# Design review: a minibinder for a histidine triad nucleotide binding protein

The target is a histidine triad nucleotide binding protein, or possibly one domain of it. Its binding site combines one face of a helix with several loops, including a stretch near the N-terminus.

Target sequence: MTMYTDQDPDCVFCRLVLDGKVETDPHMPAAWFEPLNPVVPGHMLFIPMWHVEHRTRATEAGLAIASRAAAVYARRQGVDYNLITSSGAAATQTIPHLHLHYVPRHADDGLALPWTGQQR

Starting binder, 91 residues: SLLEEAREIAEEAKREAEKEPGVKLEILSIEEDEYFIAVRFRLEDDSGVQTFIIWFVPDDDGFKLVPSPPGPGVYKVLRALARVLAERRAQ

Predicted starting complex, target first:
Amino acid sequence: MTMYTDQDPDCVFCRLVLDGKVETDPHMPAAWFEPLNPVVPGHMLFIPMWHVEHRTRATEAGLAIASRAAAVYARRQGVDYNLITSSGAAATQTIPHLHLHYVPRHADDGLALPWTGQQR
Amino acid sequence: SLLEEAREIAEEAKREAEKEPGVKLEILSIEEDEYFIAVRFRLEDDSGVQTFIIWFVPDDDGFKLVPSPPGPGVYKVLRALARVLAERRAQ
Repeated sequence: MTMYTDQDPDCVFCRLVLDGKVETDPHMPAAWFEPLNPVVPGHMLFIPMWHVEHRTRATEAGLAIASRAAAVYARRQGVDYNLITSSGAAATQTIPHLHLHYVPRHADDGLALPWTGQQR
Repeated sequence: SLLEEAREIAEEAKREAEKEPGVKLEILSIEEDEYFIAVRFRLEDDSGVQTFIIWFVPDDDGFKLVPSPPGPGVYKVLRALARVLAERRAQ
């Protein structure tokens, strides 16, 4: 019995945490790792270490903790970035475990945002 | 208070874990955050000495337990904590 934690065994992100395949912070229950298909070098996903979904009672705590870890990380990187979270299918969310995309940005990198690339 | 409750649960888990001969469990620190309580442990057993954190995340029915990092020593302490939480809920 290895599983008296608030994890979902069917969740791929929970499995990464359980397998120790994530970076962690000694001051908060947040983790981060590189996605399978990064859009740019340095693209990271930040998550609460326990299973949290958007639009639940746990969302506020999960989002606060993941955002705090991402902000600490971003400060150390010292580059321009977007921090994006998506809730729901219309926002293209496919993995229910709450996550934030840390996407480093550079001048003329060609990445579109909702307000810059509507026709693309 | 949630801090005092977490301390009580951690102390009960220490007593539960130490029922196993050769196990020594020390609570190194308990630190409160707005969203969680960080409890740091030092475990001594036949495998050696390990330190780790178990995050106590409040919810409606008590605490969710989040270990970091994973490992067999951490799970020994998690089992003790789970027993204590179950006993408290049975009341």

At the outset, binder Tyr35 lies against the target helix, and binder Asp33 forms a salt bridge with target Arg68. The binder's Phe36 and Trp55 meet the target loop around Met28 and Pro29, its Val57 and Val66 meet target Trp50, and its Lys64 pairs with target Asp6.

All structures and binding changes described here are computational predictions, not observations. Each mutant is made from, and compared with, the best design so far, called the current lead.

## The target helix and its surroundings

The first mutant changes binder tyrosine 35 to aspartate, replacing a loop residue that rests on target Ala61, Ala64 and Ile65. With this mutation in place, the binder is predicted to bind far worse. Asp35 keeps only Ile65, and new contacts elsewhere, with target Tyr4, Thr5 and Pro29, do not compensate. A short, charged side chain probably covers this nonpolar patch poorly. The starting design remains the current lead.

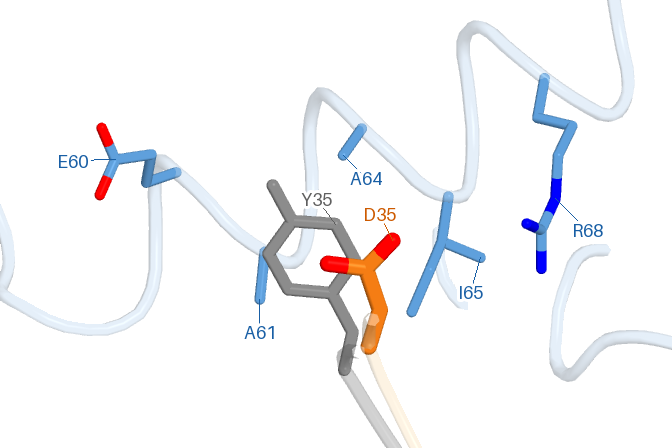
Tyrosine 35 to aspartate, with the old side chain gray, the new one orange, and target residues including Ala61, Ala64 and Ile65 blue. These views use one predicted model apiece and draw its polar contacts as dashes; the description keeps to bonds found in a majority of the models.

The next mutant combines tyrosine 35 to aspartate with proline 70 to phenylalanine, in a binder loop that grazes target Val17, Leu18 and Gly20. Its modelled binding is weaker than the current lead's, and it is dropped. Asp35 touches target Ile65 and pairs with Arg68, while Phe70 settles against Val17 and Leu18. The loss is smaller than with Asp35 alone, suggesting that phenylalanine offsets some of the damage.

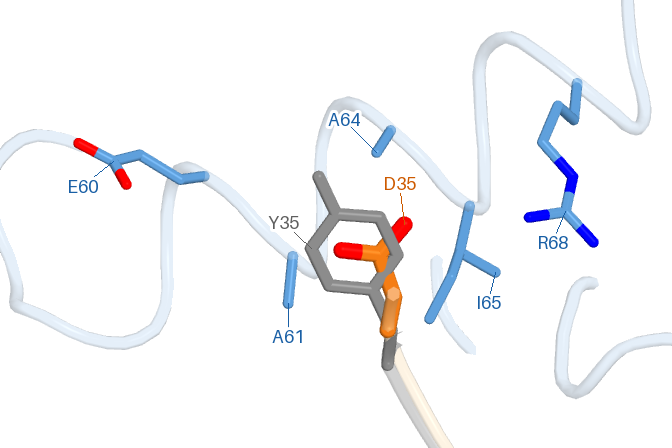
Tyrosine 35 to aspartate, beside target Ala61, Ala64, Ile65 and Arg68.

Leucine 2 to glutamate alters a residue in the binder's first helix that has no lasting target contact. Relative to the current lead, the mutation strengthens the predicted association. Glu2 forms a salt bridge with target Arg57, and binder Asp59 gains hydrogen bonds to target Thr56 and the Ala58 backbone. The charge pair may steady this edge of the interface. This mutant becomes the current lead.

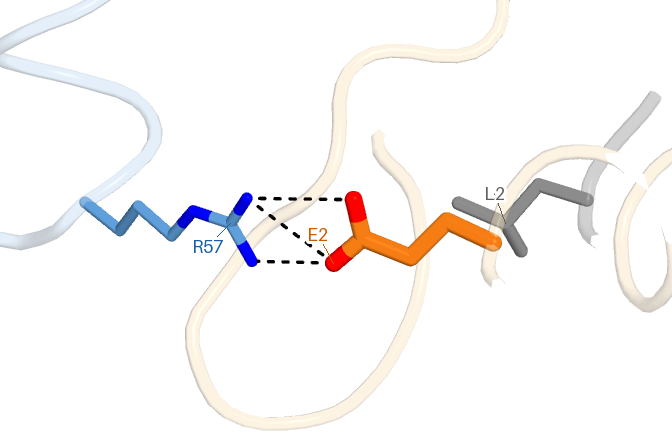
Leucine 2 to glutamate, beside target Arg57.

Tyrosine 35 to valine comes with valine 66 to isoleucine. Tyr35 covers the target helix, while Val66, on the binder's fourth strand, touches target Pro29, Met49 and Trp50. If both are introduced, binding is expected to suffer, so neither is kept. Val35 loses target Ala64, and Ile66 loses Pro29. Both replacements are hydrophobic, which suggests that shape also matters, though their effects cannot be separated.

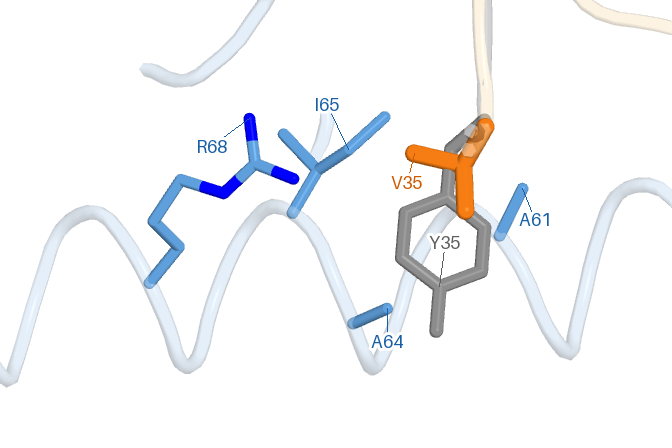
Tyrosine 35 to valine, beside target Ala61, Ala64, Ile65 and Arg68.

## The binder's strands and flanking salt bridges

Tryptophan 55 to aspartate and phenylalanine 63 to arginine change the binder's third and fourth strands. Trp55 lies against target Met28 and Pro29, whereas Phe63 only brushes target Asp6. With these mutations in place, computed binding is far worse, and both are discarded. No reliable bound arrangement emerges, so the new contacts are unknown. Losing a broad ring against a nonpolar loop is a plausible cause, but the arginine may contribute.

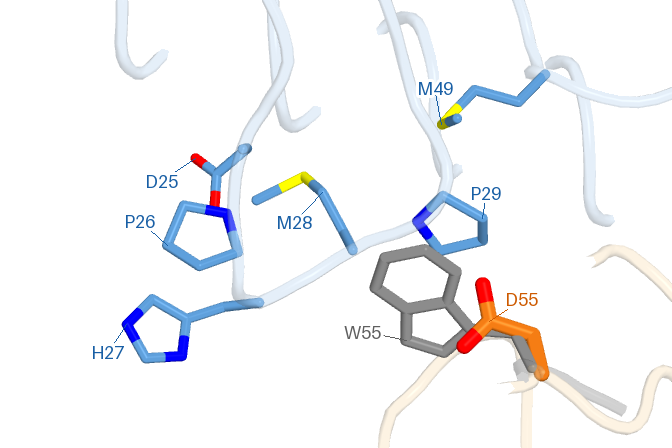
Tryptophan 55 to aspartate, overlaid on the current lead's pose near target Pro26, His27, Met28 and Pro29.

Glutamate 2 to isoleucine replaces the binder residue paired with target Arg57. In this mutant, predicted binding is weaker than in the current lead. Ile2 finds no stable partner, and binder Asp59 loses its hold on target Thr56 and Ala58. Binder Asp60 pairs with Arg57 instead, apparently an inadequate substitute for the arrangement that glutamate supports. Glu2 stays.

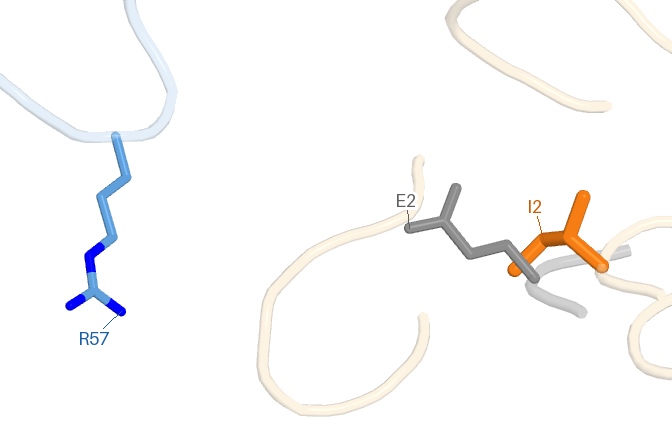
Glutamate 2 to isoleucine, beside target Arg57.

Leucine 65 to proline is paired with alanine 82 to glutamate. On the binder's fourth strand, the Leu65 backbone hydrogen-bonds to target Asp6; Ala82, in its second helix, has no regular contact. Together the mutations greatly weaken the modelled association and are set aside. Pro65 scarcely reaches Asp6, and although Glu82 bonds to the backbone of target Thr5, the binder's Glu2 salt bridge and Asp59 hydrogen bonds disappear. Proline lacks an amide hydrogen and may distort the strand, but its effect is not isolated.

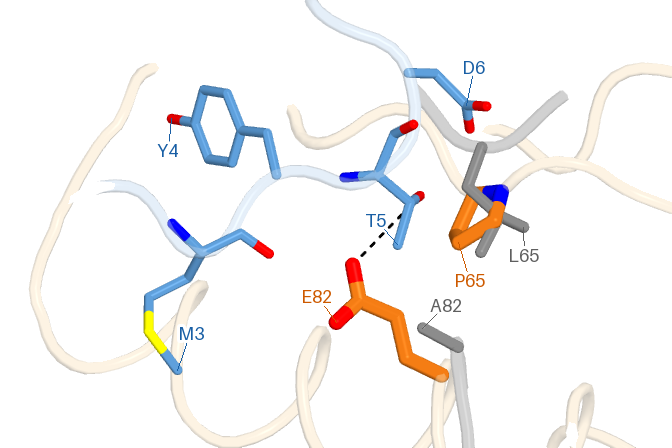
Leucine 65 to proline and alanine 82 to glutamate, near target Met3, Tyr4, Thr5 and Asp6.

Glutamate 2 to methionine and aspartate 33 to glutamine replace the binder's helix and loop partners for target Arg57 and Arg68, respectively. With both introduced, the computed verdict is severe impairment. Met2 makes no lasting contact, Gln33 only skims Arg68, and binder Asp59 again lets go as Asp60 pairs with Arg57. The loss exceeds that with Ile2, hinting that the charge at position 33 also helps. Both acids are retained.

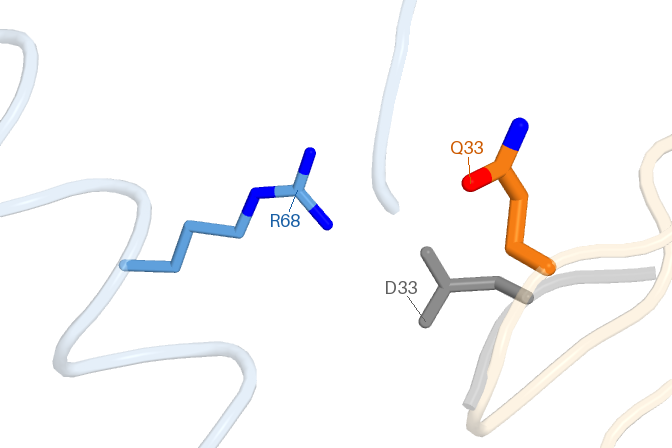
Aspartate 33 to glutamine, beside target Arg68.

## The binder's loops

Alanine 6 to valine, in the binder's first helix, accompanies proline 70 to phenylalanine. Ala6 has no consistent target contact, and Pro70 lightly touches target Val17 and Leu18. With this pair in place, the binder is predicted to bind better. Neither new residue holds a steady contact, but binder Val57 gains target Ala58, binder Pro67 gains target Thr5, and binder Leu65 forms a backbone-to-backbone hydrogen bond with target Asp6. The benefit may come indirectly, through how the binder sits. Phe70 appears helpful alongside Asp35, but its share here is uncertain. Both mutations join Glu2 in the current lead.

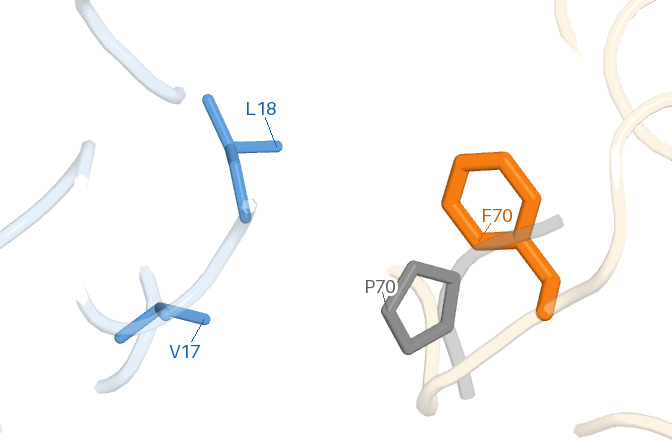
Proline 70 to phenylalanine, near target Val17 and Leu18.

Serine 47 to aspartate changes a binder loop residue with no stable target partner. This mutant's modelled binding is about as strong as the current lead's. Asp47 also finds no partner, which probably explains why the added charge matters little. It is not carried forward.

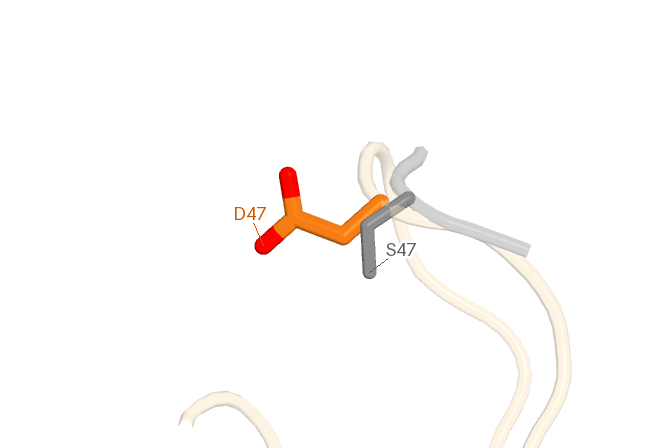
Serine 47 to aspartate, with no target residue near enough to draw.

Aspartate 46 to glutamate lengthens the neighboring binder residue, likewise out of regular contact. Relative to the current lead, it leaves the predicted association essentially unaltered. Glu46 keeps the same charge and still does not engage the target, so it presumably offers nothing new. Asp46 stays.

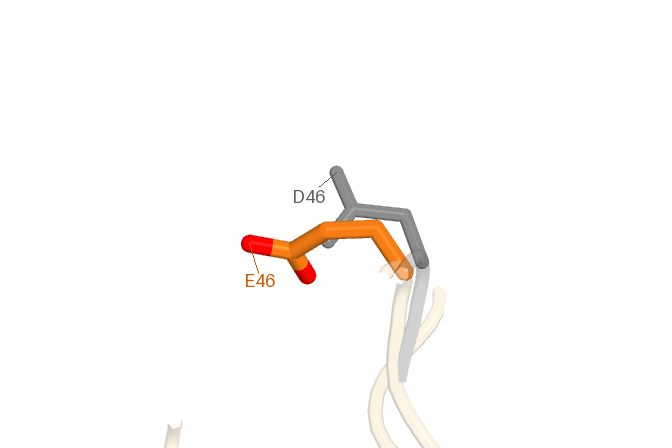
Aspartate 46 to glutamate, with no target residue close enough to show.

Tyrosine 35 to aspartate now comes with phenylalanine 56 to leucine. Tyr35 still covers target Ala61, Ala64 and Ile65, while Phe56, on the binder's third strand, has no persistent target contact. If both are introduced, binding is expected to fall sharply. Asp35 pairs with target Arg68 but loses Ala64, Leu56 stays out of contact, and binder Lys64 loses target Ala58. A salt bridge again seems unable to replace the ring, although Leu56 could also disturb the fold. Neither is adopted.

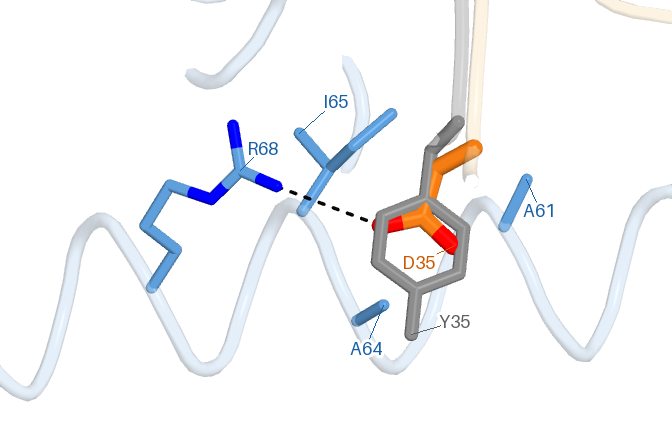
Tyrosine 35 to aspartate, shown with target Ala61, Ala64, Ile65 and Arg68.

## The target's N-terminal stretch, Trp50 and helix face

Leucine 78 to alanine shortens a side chain in the binder's second helix that rests against target Tyr4 and Thr5. With alanine in place, predicted binding is about the same. Ala78 hardly reaches either residue and binder Tyr75 loses Tyr4, but binder Leu65 gains Thr5 and binder Phe70 gains target Gln7 and Val17. These shifts may cancel out. The current lead keeps Leu78.

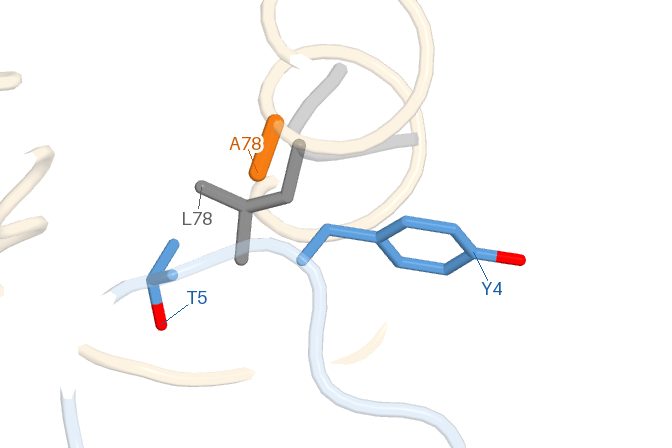
Leucine 78 to alanine, beside target Tyr4 and Thr5.

Valine 57 to glutamine alters a residue on the binder's third strand that sits against target Trp50 and Ala58. In this mutant, computed binding is far weaker than in the current lead. Gln57 keeps Trp50 but loses Ala58, and the binder's Glu2 salt bridge goes, along with Asp59's hydrogen bonds to target Thr56 and Arg57. A longer, polar side chain probably fits poorly and unsettles its neighbors. Val57 is retained.

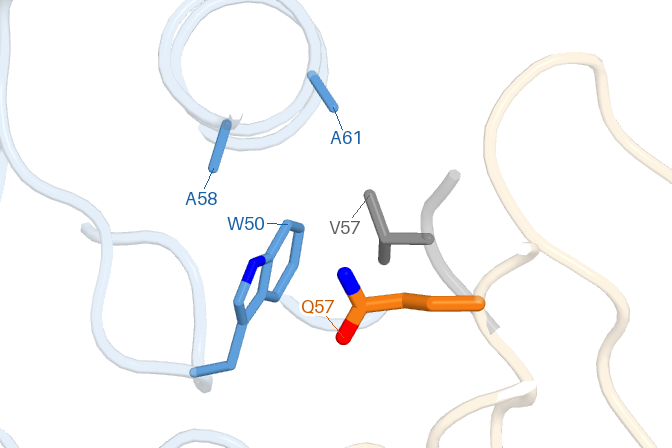
Valine 57 to glutamine, beside target Trp50, Ala58 and Ala61.

Tyrosine 35 to glutamine puts a neutral amide where the binder's ring meets target Ala61, Ala64 and Ile65. The mutation greatly weakens the modelled association and is not kept. Gln35 touches the same residues, so its partners alone do not explain the result. Elsewhere, the Val57, Leu65 and Pro67 contacts that arrive with Val6 and Phe70 are lost, while Phe70 meets target Val17 and Leu18. The broad ring may help seat the whole binder.

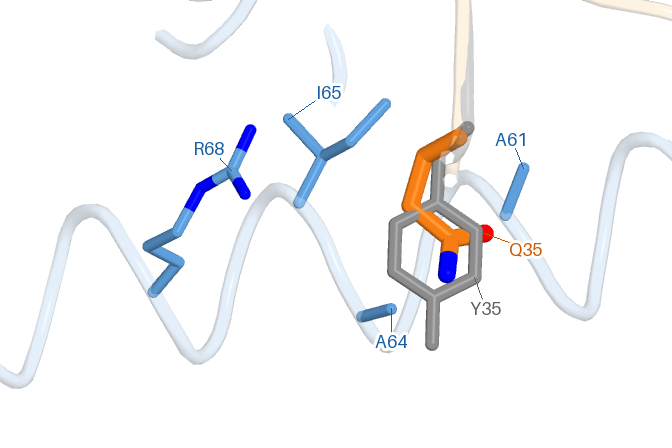
Tyrosine 35 to glutamine, beside target Ala61, Ala64, Ile65 and Arg68.

Tyrosine 35 to asparagine, at the same helix patch, is combined with lysine 64 to glutamate. Lys64, on the binder's fourth strand, touches target Asp6, Trp50 and Ala58. With both introduced, the predicted verdict is a large impairment, and the current lead stands. Asn35 retains only target Ile65, Glu64 merely grazes target Tyr4, and the binder's Glu2 salt bridge is lost. Poorer coverage of the helix and repulsion from Asp6 could each contribute.

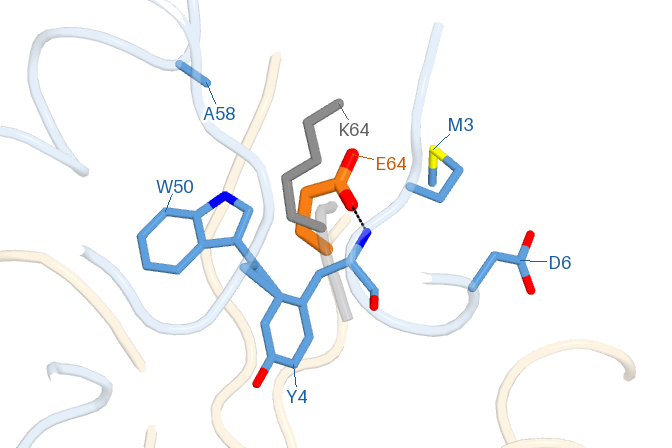
Lysine 64 to glutamate, near target Tyr4, Asp6, Trp50 and Ala58.

Valine 57 to isoleucine adds a carbon to the binder side chain facing target Trp50 and Ala58. With it in place, the binder is expected to bind about equally well. Ile57 preserves those contacts, though binder Val66 loses target Pro29. The contrast with glutamine suggests that this position accepts a little extra bulk if it remains branched and nonpolar. The mutation is not carried forward.

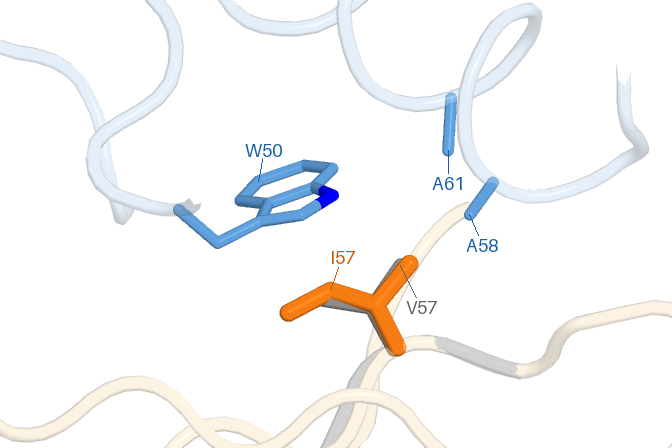
Valine 57 to isoleucine, beside target Trp50, Ala58 and Ala61.

## The whole interface

The best design carries leucine 2 to glutamate, alanine 6 to valine and proline 70 to phenylalanine. It is predicted to bind far better than the starting design, with a confidently modelled interface.

Final sequence: SELEEVREIAEEAKREAEKEPGVKLEILSIEEDEYFIAVRFRLEDDSGVQTFIIWFVPDDDGFKLVPSPFGPGVYKVLRALARVLAERRAQ

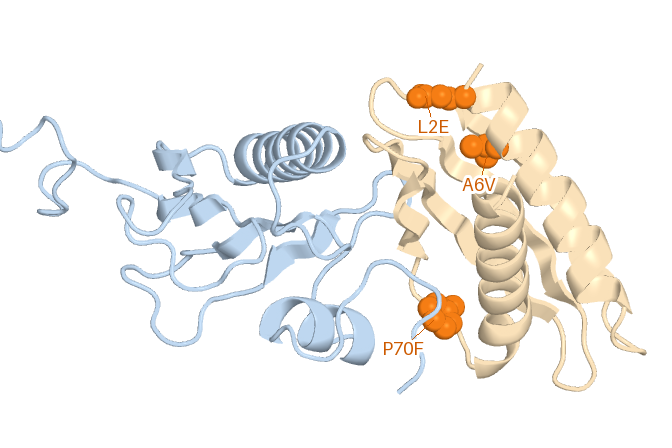
The final complex, with the target pale blue, the binder pale orange, and side chains that differ from the start as orange spheres.

The predictions favor a nonpolar center with acidic residues at its edges. At binder position 35 they favor tyrosine over every replacement tried against target Ala61, Ala64 and Ile65. At binder position 57 they favor valine or isoleucine against target Trp50 and Ala58. Binder Phe36, Trp55 and Val66 complete the center around target Pro29, although Phe36 is untested and the others are changed only in double mutants.

At the edges, the predictions favor binder Glu2 opposite target Arg57, together with the hydrogen bonds from binder Asp59. Paired mutations give less direct support to binder Asp33 opposite target Arg68, and to Lys64 and a hydrogen-bonding backbone at binder position 65 beside target Asp6. Val6 and Phe70 are favored as a pair, while binder positions 46, 47 and 78 tolerate the changes tried.

The predictions argue against small or polar aliphatic side chains at position 35, glutamine at 57 and loss of the acid at 2. More tentatively, they disfavor charges at 55 and 63, glutamate at 64 and proline at 65.